Scientist: The target is septation protein SpoVG from the Bacteroidota/Chlorobiota group: MRVLNMKKFSGSNHLRAFFDVETTEEITIKGFKIADGKNGLFIAPPSDQDKNDKKKYWDKVKMPRELKEKLTTMALAEYEKLSG

The starting nanobody, numbered sequentially, is: QVQLVESGGGSVQAGGSLRLSCAASGSTFIIVRMGWFRQAPGKEREGVAALISYNGETYYANSVKGRFTVSLDNAKNTVYLQMNSLKPEDTALYYCAALAFNLDDEPPLGARKYWGQGTQVTVSA

In silico complex, binder last:
Amino acid sequence: MRVLNMKKFSGSNHLRAFFDVETTEEITIKGFKIADGKNGLFIAPPSDQDKNDKKKYWDKVKMPRELKEKLTTMALAEYEKLSG
Amino acid sequence: QVQLVESGGGSVQAGGSLRLSCAASGSTFIIVRMGWFRQAPGKEREGVAALISYNGETYYANSVKGRFTVSLDNAKNTVYLQMNSLKPEDTALYYCAALAFNLDDEPPLGARKYWGQGTQVTVSA
């Protein structure tokens, strides 16, 4: 599993970056995000806005907790490289 | 919740060596990156060395390359800074820093920066 195409975003109070994920099967999942929340920096999967409630979003990718922990570690490490 | 405790600071003569330690403890957490910063009197804090936990990659300031080595003991959640061939210019307060997330948070997997209290390194001519 690889983190790809990390791009920092500076136009928001909470959104920090976009990135893509390549799985071990070589599937590329585009549109992951790094955001700053009440407990610090976190990752969010690509999502769709709910058609009936514009404040609600639906995750397009689900991951078991252990895989999410691993991906969070990898993504935040790449993000910190860009910040120095 | 996460605590960083530095040790190993002190006074040495130029050309000497010191080994700094920084132990991370507290809640159940995962370290993303650990490293060392330093601040001399009248100067801004600067990064010295860092280590990425999941792949072991290391980074050094140009002023310390070849003299300082950062390493991590994952079993102890402890990062070390081996400082060799010390110069008077290395005199500073050395801070341990970590980017880590706490598995017990609600919501979980948010990462924060944590800082130690600092340990003084003094190198005399």

Colleague: Every structure and binding outcome here is computed rather than measured.

Scientist: What do F101→H and E106→Y, in the binder's CDR3, do?

Colleague: They are predicted to weaken binding greatly. Originally F101 rests against target E69, T72 and T73, and E106's backbone hydrogen-bonds to target N39. The edited binder has no reliable placement, and neither edit can be blamed alone. The starting design remains the template.

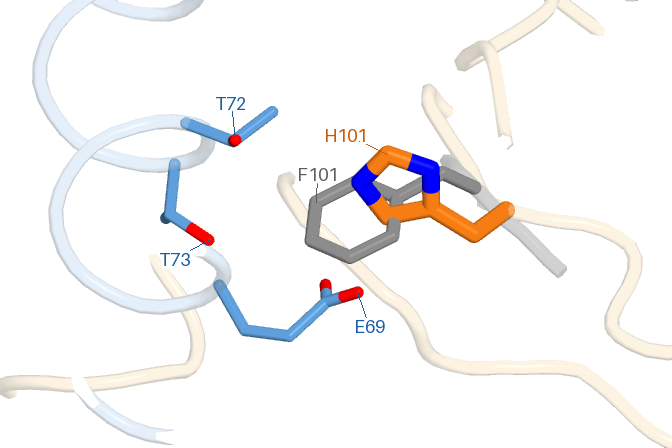
F101→H beside target E69, T72 and T73, with the old side chain gray, the new orange and the target blue. Each close-up shows one of several predicted models, with close polar atoms joined by dashes; the description keeps to bonds found in a majority of the models.

Scientist: And L99→F, also in CDR3?

Colleague: Predicted binding is much stronger, making this the template. Leucine touches target E80, while phenylalanine also reaches L76, so the larger ring probably covers more nonpolar helix surface. Binder Y54 gains a hydrogen bond to target E78, although it, I30 and P108 lose some packing.

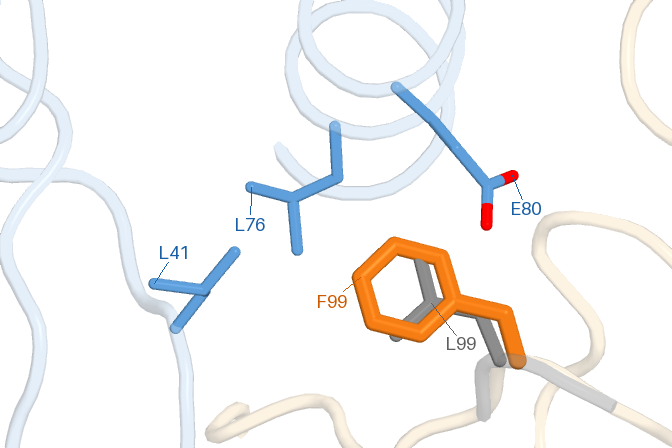
L99→F with target L41, L76 and E80.

Scientist: What about V32→I in CDR1 with K113→G in CDR3?

Colleague: That pair is computed to be unfavorable. Isoleucine meets the same target residues as valine: T73, L76 and A77. Glycine gives up lysine's marginal contact with target E80, and several CDR3 contacts shift. A more flexible loop could be responsible.

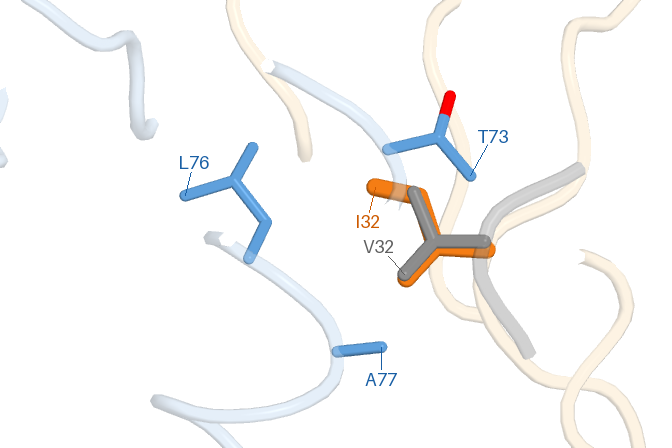
V32→I with target T73, L76 and A77.

Scientist: Suppose V32→I comes with I30→R, both in CDR1?

Colleague: This design is more likely to bind, by the model, and both edits join the template. I32 keeps valine's partners, while position 30 goes from grazing target T73 to grazing E69. Arginine may suit that acidic neighbor, but the contacts hardly explain the gain.

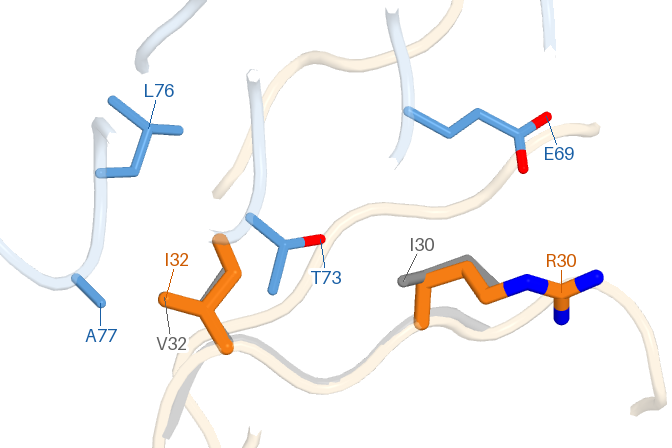
V32→I and I30→R with target E69, T73, L76 and A77.

Scientist: How does A111→S in CDR3 fare?

Colleague: It is inferior by the score. The backbone hydrogen bond to target L41 survives, but binder F101 loses contact with target T73. Perhaps even an added hydroxyl fits poorly where the two backbones meet.

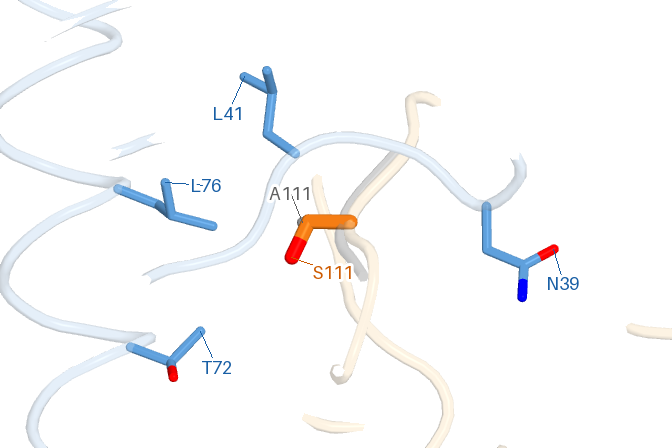
A111→S with target N39, L41, T72 and L76.

Scientist: And F101→A together with A111→T?

Colleague: Predicted binding is far weaker, with no dependable bound structure. Alanine removes the ring lying across target E69, T72 and T73, while threonine adds a branch beside the bond to target L41. Either could hurt.

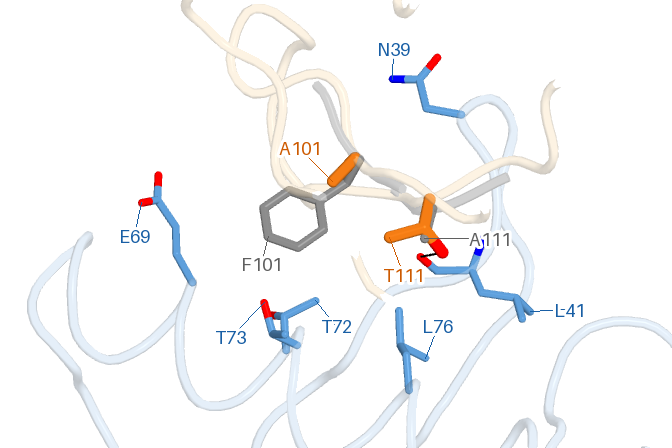
A111→T and F101→A with target N39, L41, E69, T72, T73 and L76.

Scientist: What comes of F99→M and P108→S in CDR3?

Colleague: They are computed to be highly unfavorable. Methionine still touches target L76 and E80. Position 108 goes from skimming target R65 to skimming N39, F42 and K68. Despite gains elsewhere, binder E106 and P107 lose their backbone bonds to target N39, and Y54 its bond to target E78. Proline may have been holding the loop in shape.

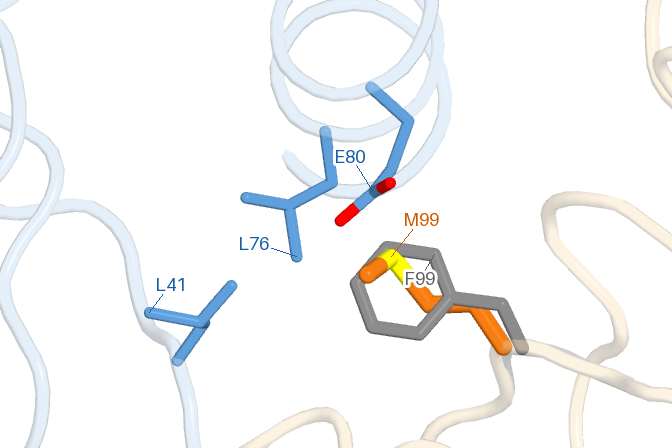
F99→M with target L41, L76 and E80.

Scientist: What does Y54→E do in CDR2?

Colleague: It is predicted to weaken binding sharply. Tyrosine lies against target M74 and A77 and hydrogen-bonds to E78, whereas glutamate only brushes K70, T73 and M74. Losing the ring and bringing negative charge near E78 probably outweighs the new salt bridges from binder R30 and K113.

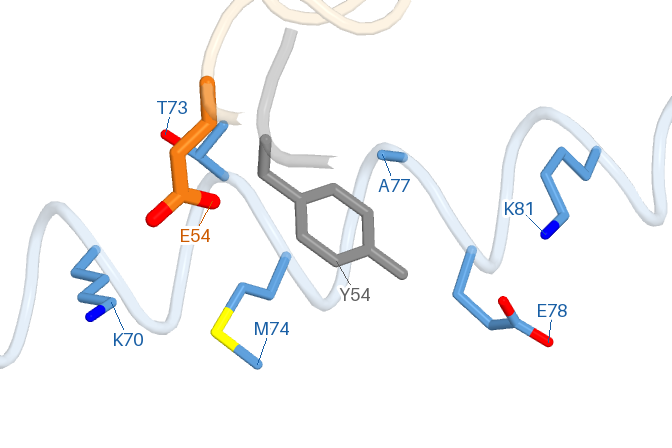
Y54→E with target K70, T73, M74, A77, E78 and K81.

Scientist: How about I32→G in CDR1 with R112→N in CDR3?

Colleague: By the model, that design is much less likely to bind, and its position is uncertain. Glycine removes the side chain covering target T73, L76 and A77. Asparagine may be too short to replace arginine, which leans on target N39 and hydrogen-bonds to its backbone.

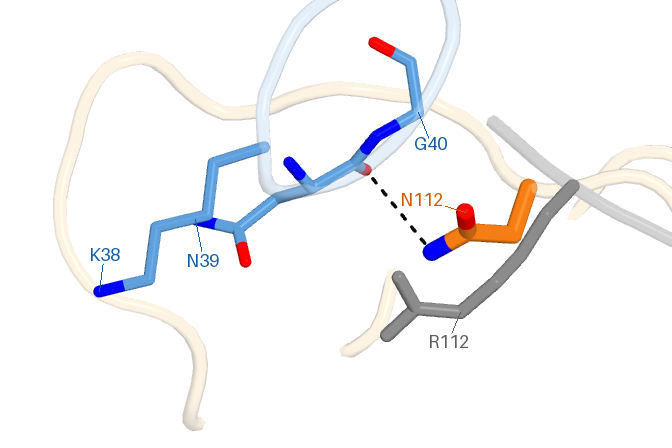
R112→N with target K38, N39 and G40.

Scientist: And a round with Y54→W and A111→P?

Colleague: It is far inferior by the score, and no trustworthy complex emerges. Tryptophan is bulkier than tyrosine and may not preserve the bond to target E78. Proline lacks an amide hydrogen, which could break the backbone pairing with target L41.

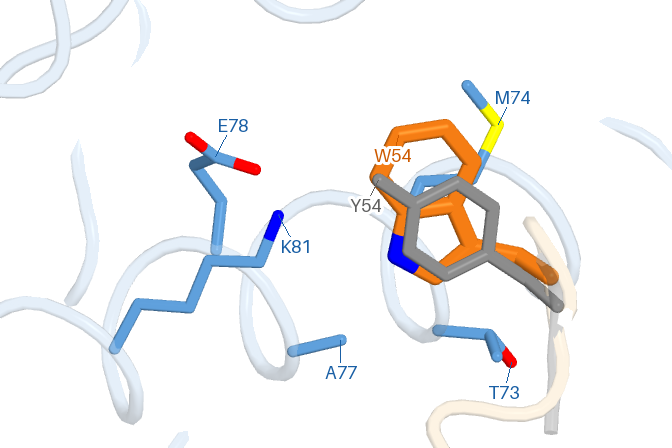
Y54→W with target T73, M74, A77, E78 and K81.

Scientist: What happens with Y59→R in CDR2 and F101→K in CDR3?

Colleague: Predicted binding is weaker. Position 59 loses its faint contact with target K81. K101 forms a salt bridge with target E69, but the ring's packing across E69, T72 and T73 disappears. A charge pair may be a poor substitute for that broad surface.

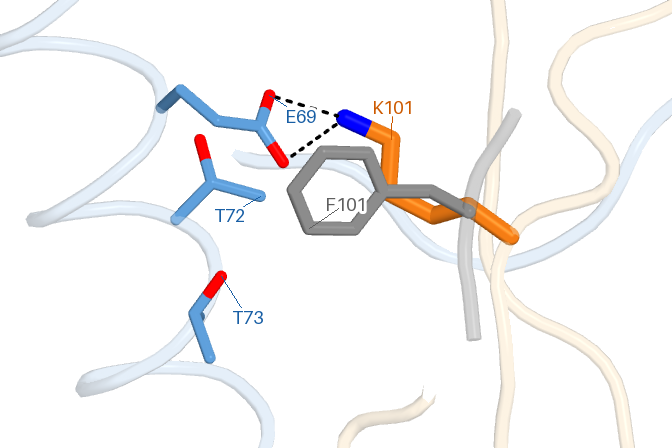
F101→K with target E69, T72 and T73.

Scientist: What about I32→M with Y59→I?

Colleague: The pair is computed to be strongly unfavorable, leaving no clear binding arrangement. In the template, I32 sits against target T73, L76 and A77, while Y59 scarcely reaches target K81. That makes the longer, more flexible methionine a plausible cause, though it isn't isolated.

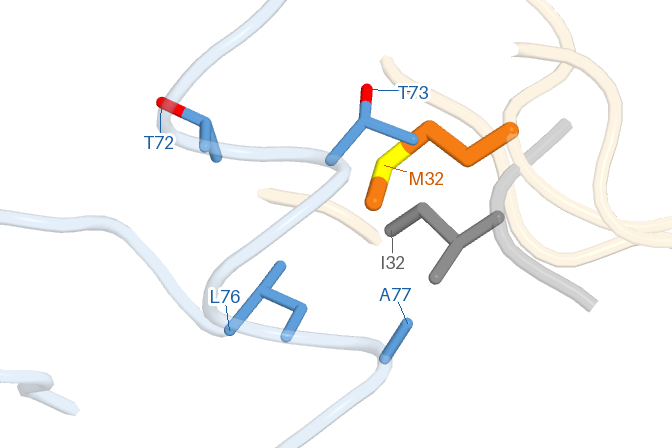
I32→M with target T72, T73, L76 and A77.

Scientist: And I52→F with Y59→L, both in CDR2?

Colleague: Together they are predicted to strengthen binding, and both enter the template. I52 touches only target K81, whereas F52 also covers A77, whose small side chain may leave room for a ring. L59 loses tyrosine's glancing contact with K81. Binder R30 gains a salt bridge to target E69, and L109 reaches target R65.

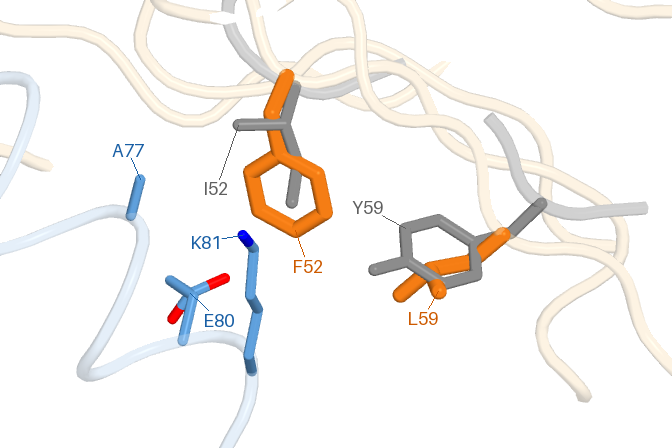
I52→F and Y59→L with target A77, E80 and K81.

Scientist: What does A111→P do alone?

Colleague: Predicted binding is much weaker. Proline touches target L76 but loses the backbone bond to L41, consistent with its missing amide hydrogen. Its ring may also displace neighbors: binder F99 loses target L76, and F101 loses target E69 and T73.

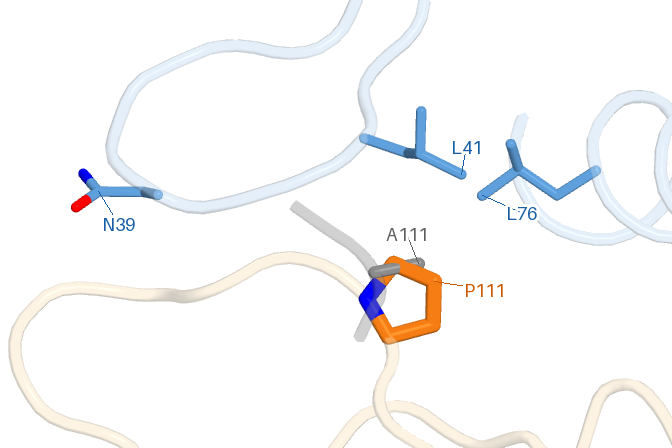
A111→P with target N39, L41 and L76.

Scientist: And A111→N?

Colleague: The model makes it far less likely to bind and cannot place it reliably. Asparagine keeps the backbone groups needed to pair with target L41, so the likelier problem is a side chain too large for this spot.

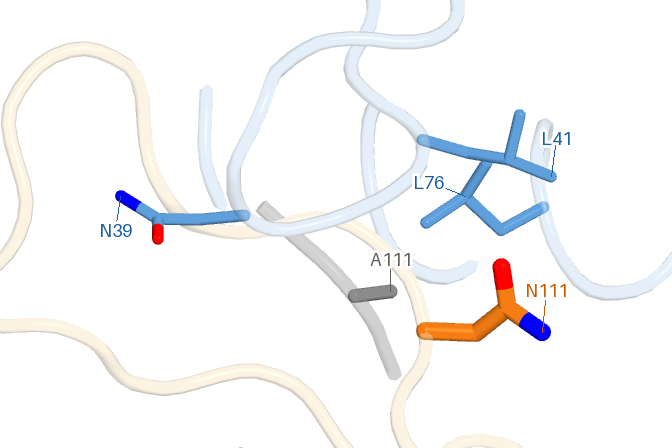
A111→N with target N39, L41 and L76.

Scientist: How do L103→H and A111→M in CDR3 fare?

Colleague: They are computed to be very unfavorable, with no settled complex. In the template, L103 touches target E69 and its backbone bonds to R65. Histidine might disturb that, and methionine might crowd the pairing with target L41, but their effects can't be separated.

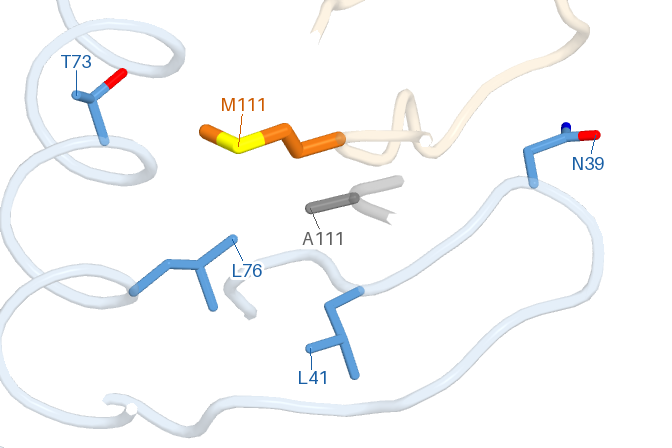
A111→M with target N39, L41, T73 and L76.

Scientist: Which design is best overall?

Colleague: The one carrying I30→R, V32→I, I52→F, Y59→L and L99→F, whose predicted binding is far stronger than the starting design's: QVQLVESGGGSVQAGGSLRLSCAASGSTFRIIRMGWFRQAPGKEREGVAALFSYNGETLYANSVKGRFTVSLDNAKNTVYLQMNSLKPEDTALYYCAAFAFNLDDEPPLGARKYWGQGTQVTVSA

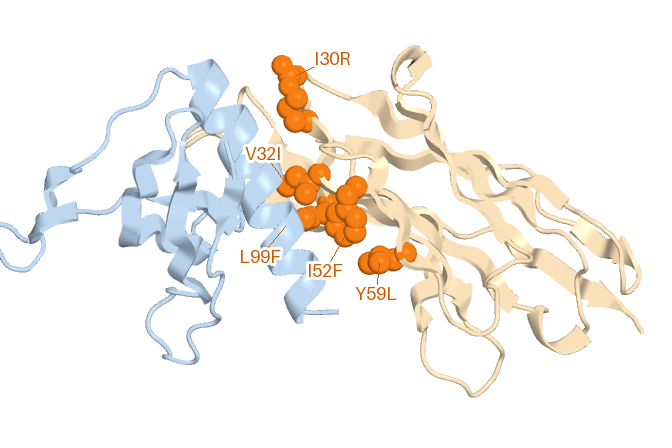
The final complex, with the target pale blue, the binder pale orange and the changed side chains as orange spheres.

Scientist: So what does this target want from a binder?

Colleague: The predictions favor nonpolar and aromatic coverage of the target helix from E69 to K81. On the binder, that means a branched aliphatic residue at 32, phenylalanines at 52, 99 and 101, and tyrosine at 54 to both pack and hydrogen-bond. Single edits support F99 and Y54, while the evidence for the others comes from pairs. Around that patch, complementary charges meet: binder R30 with target E69, R33 and K113 with target E80, and E57 with target K81.

They also favor a CDR3 that keeps its backbone bonds to target N39, L41 and R65, with R112 against N39 and a small alanine at 111. Every design replacing that alanine is predicted to bind more weakly. The predictions argue against bulk or proline there, against trading interface rings for charges and, more tentatively, against loosening the loops with glycine or by replacing P108.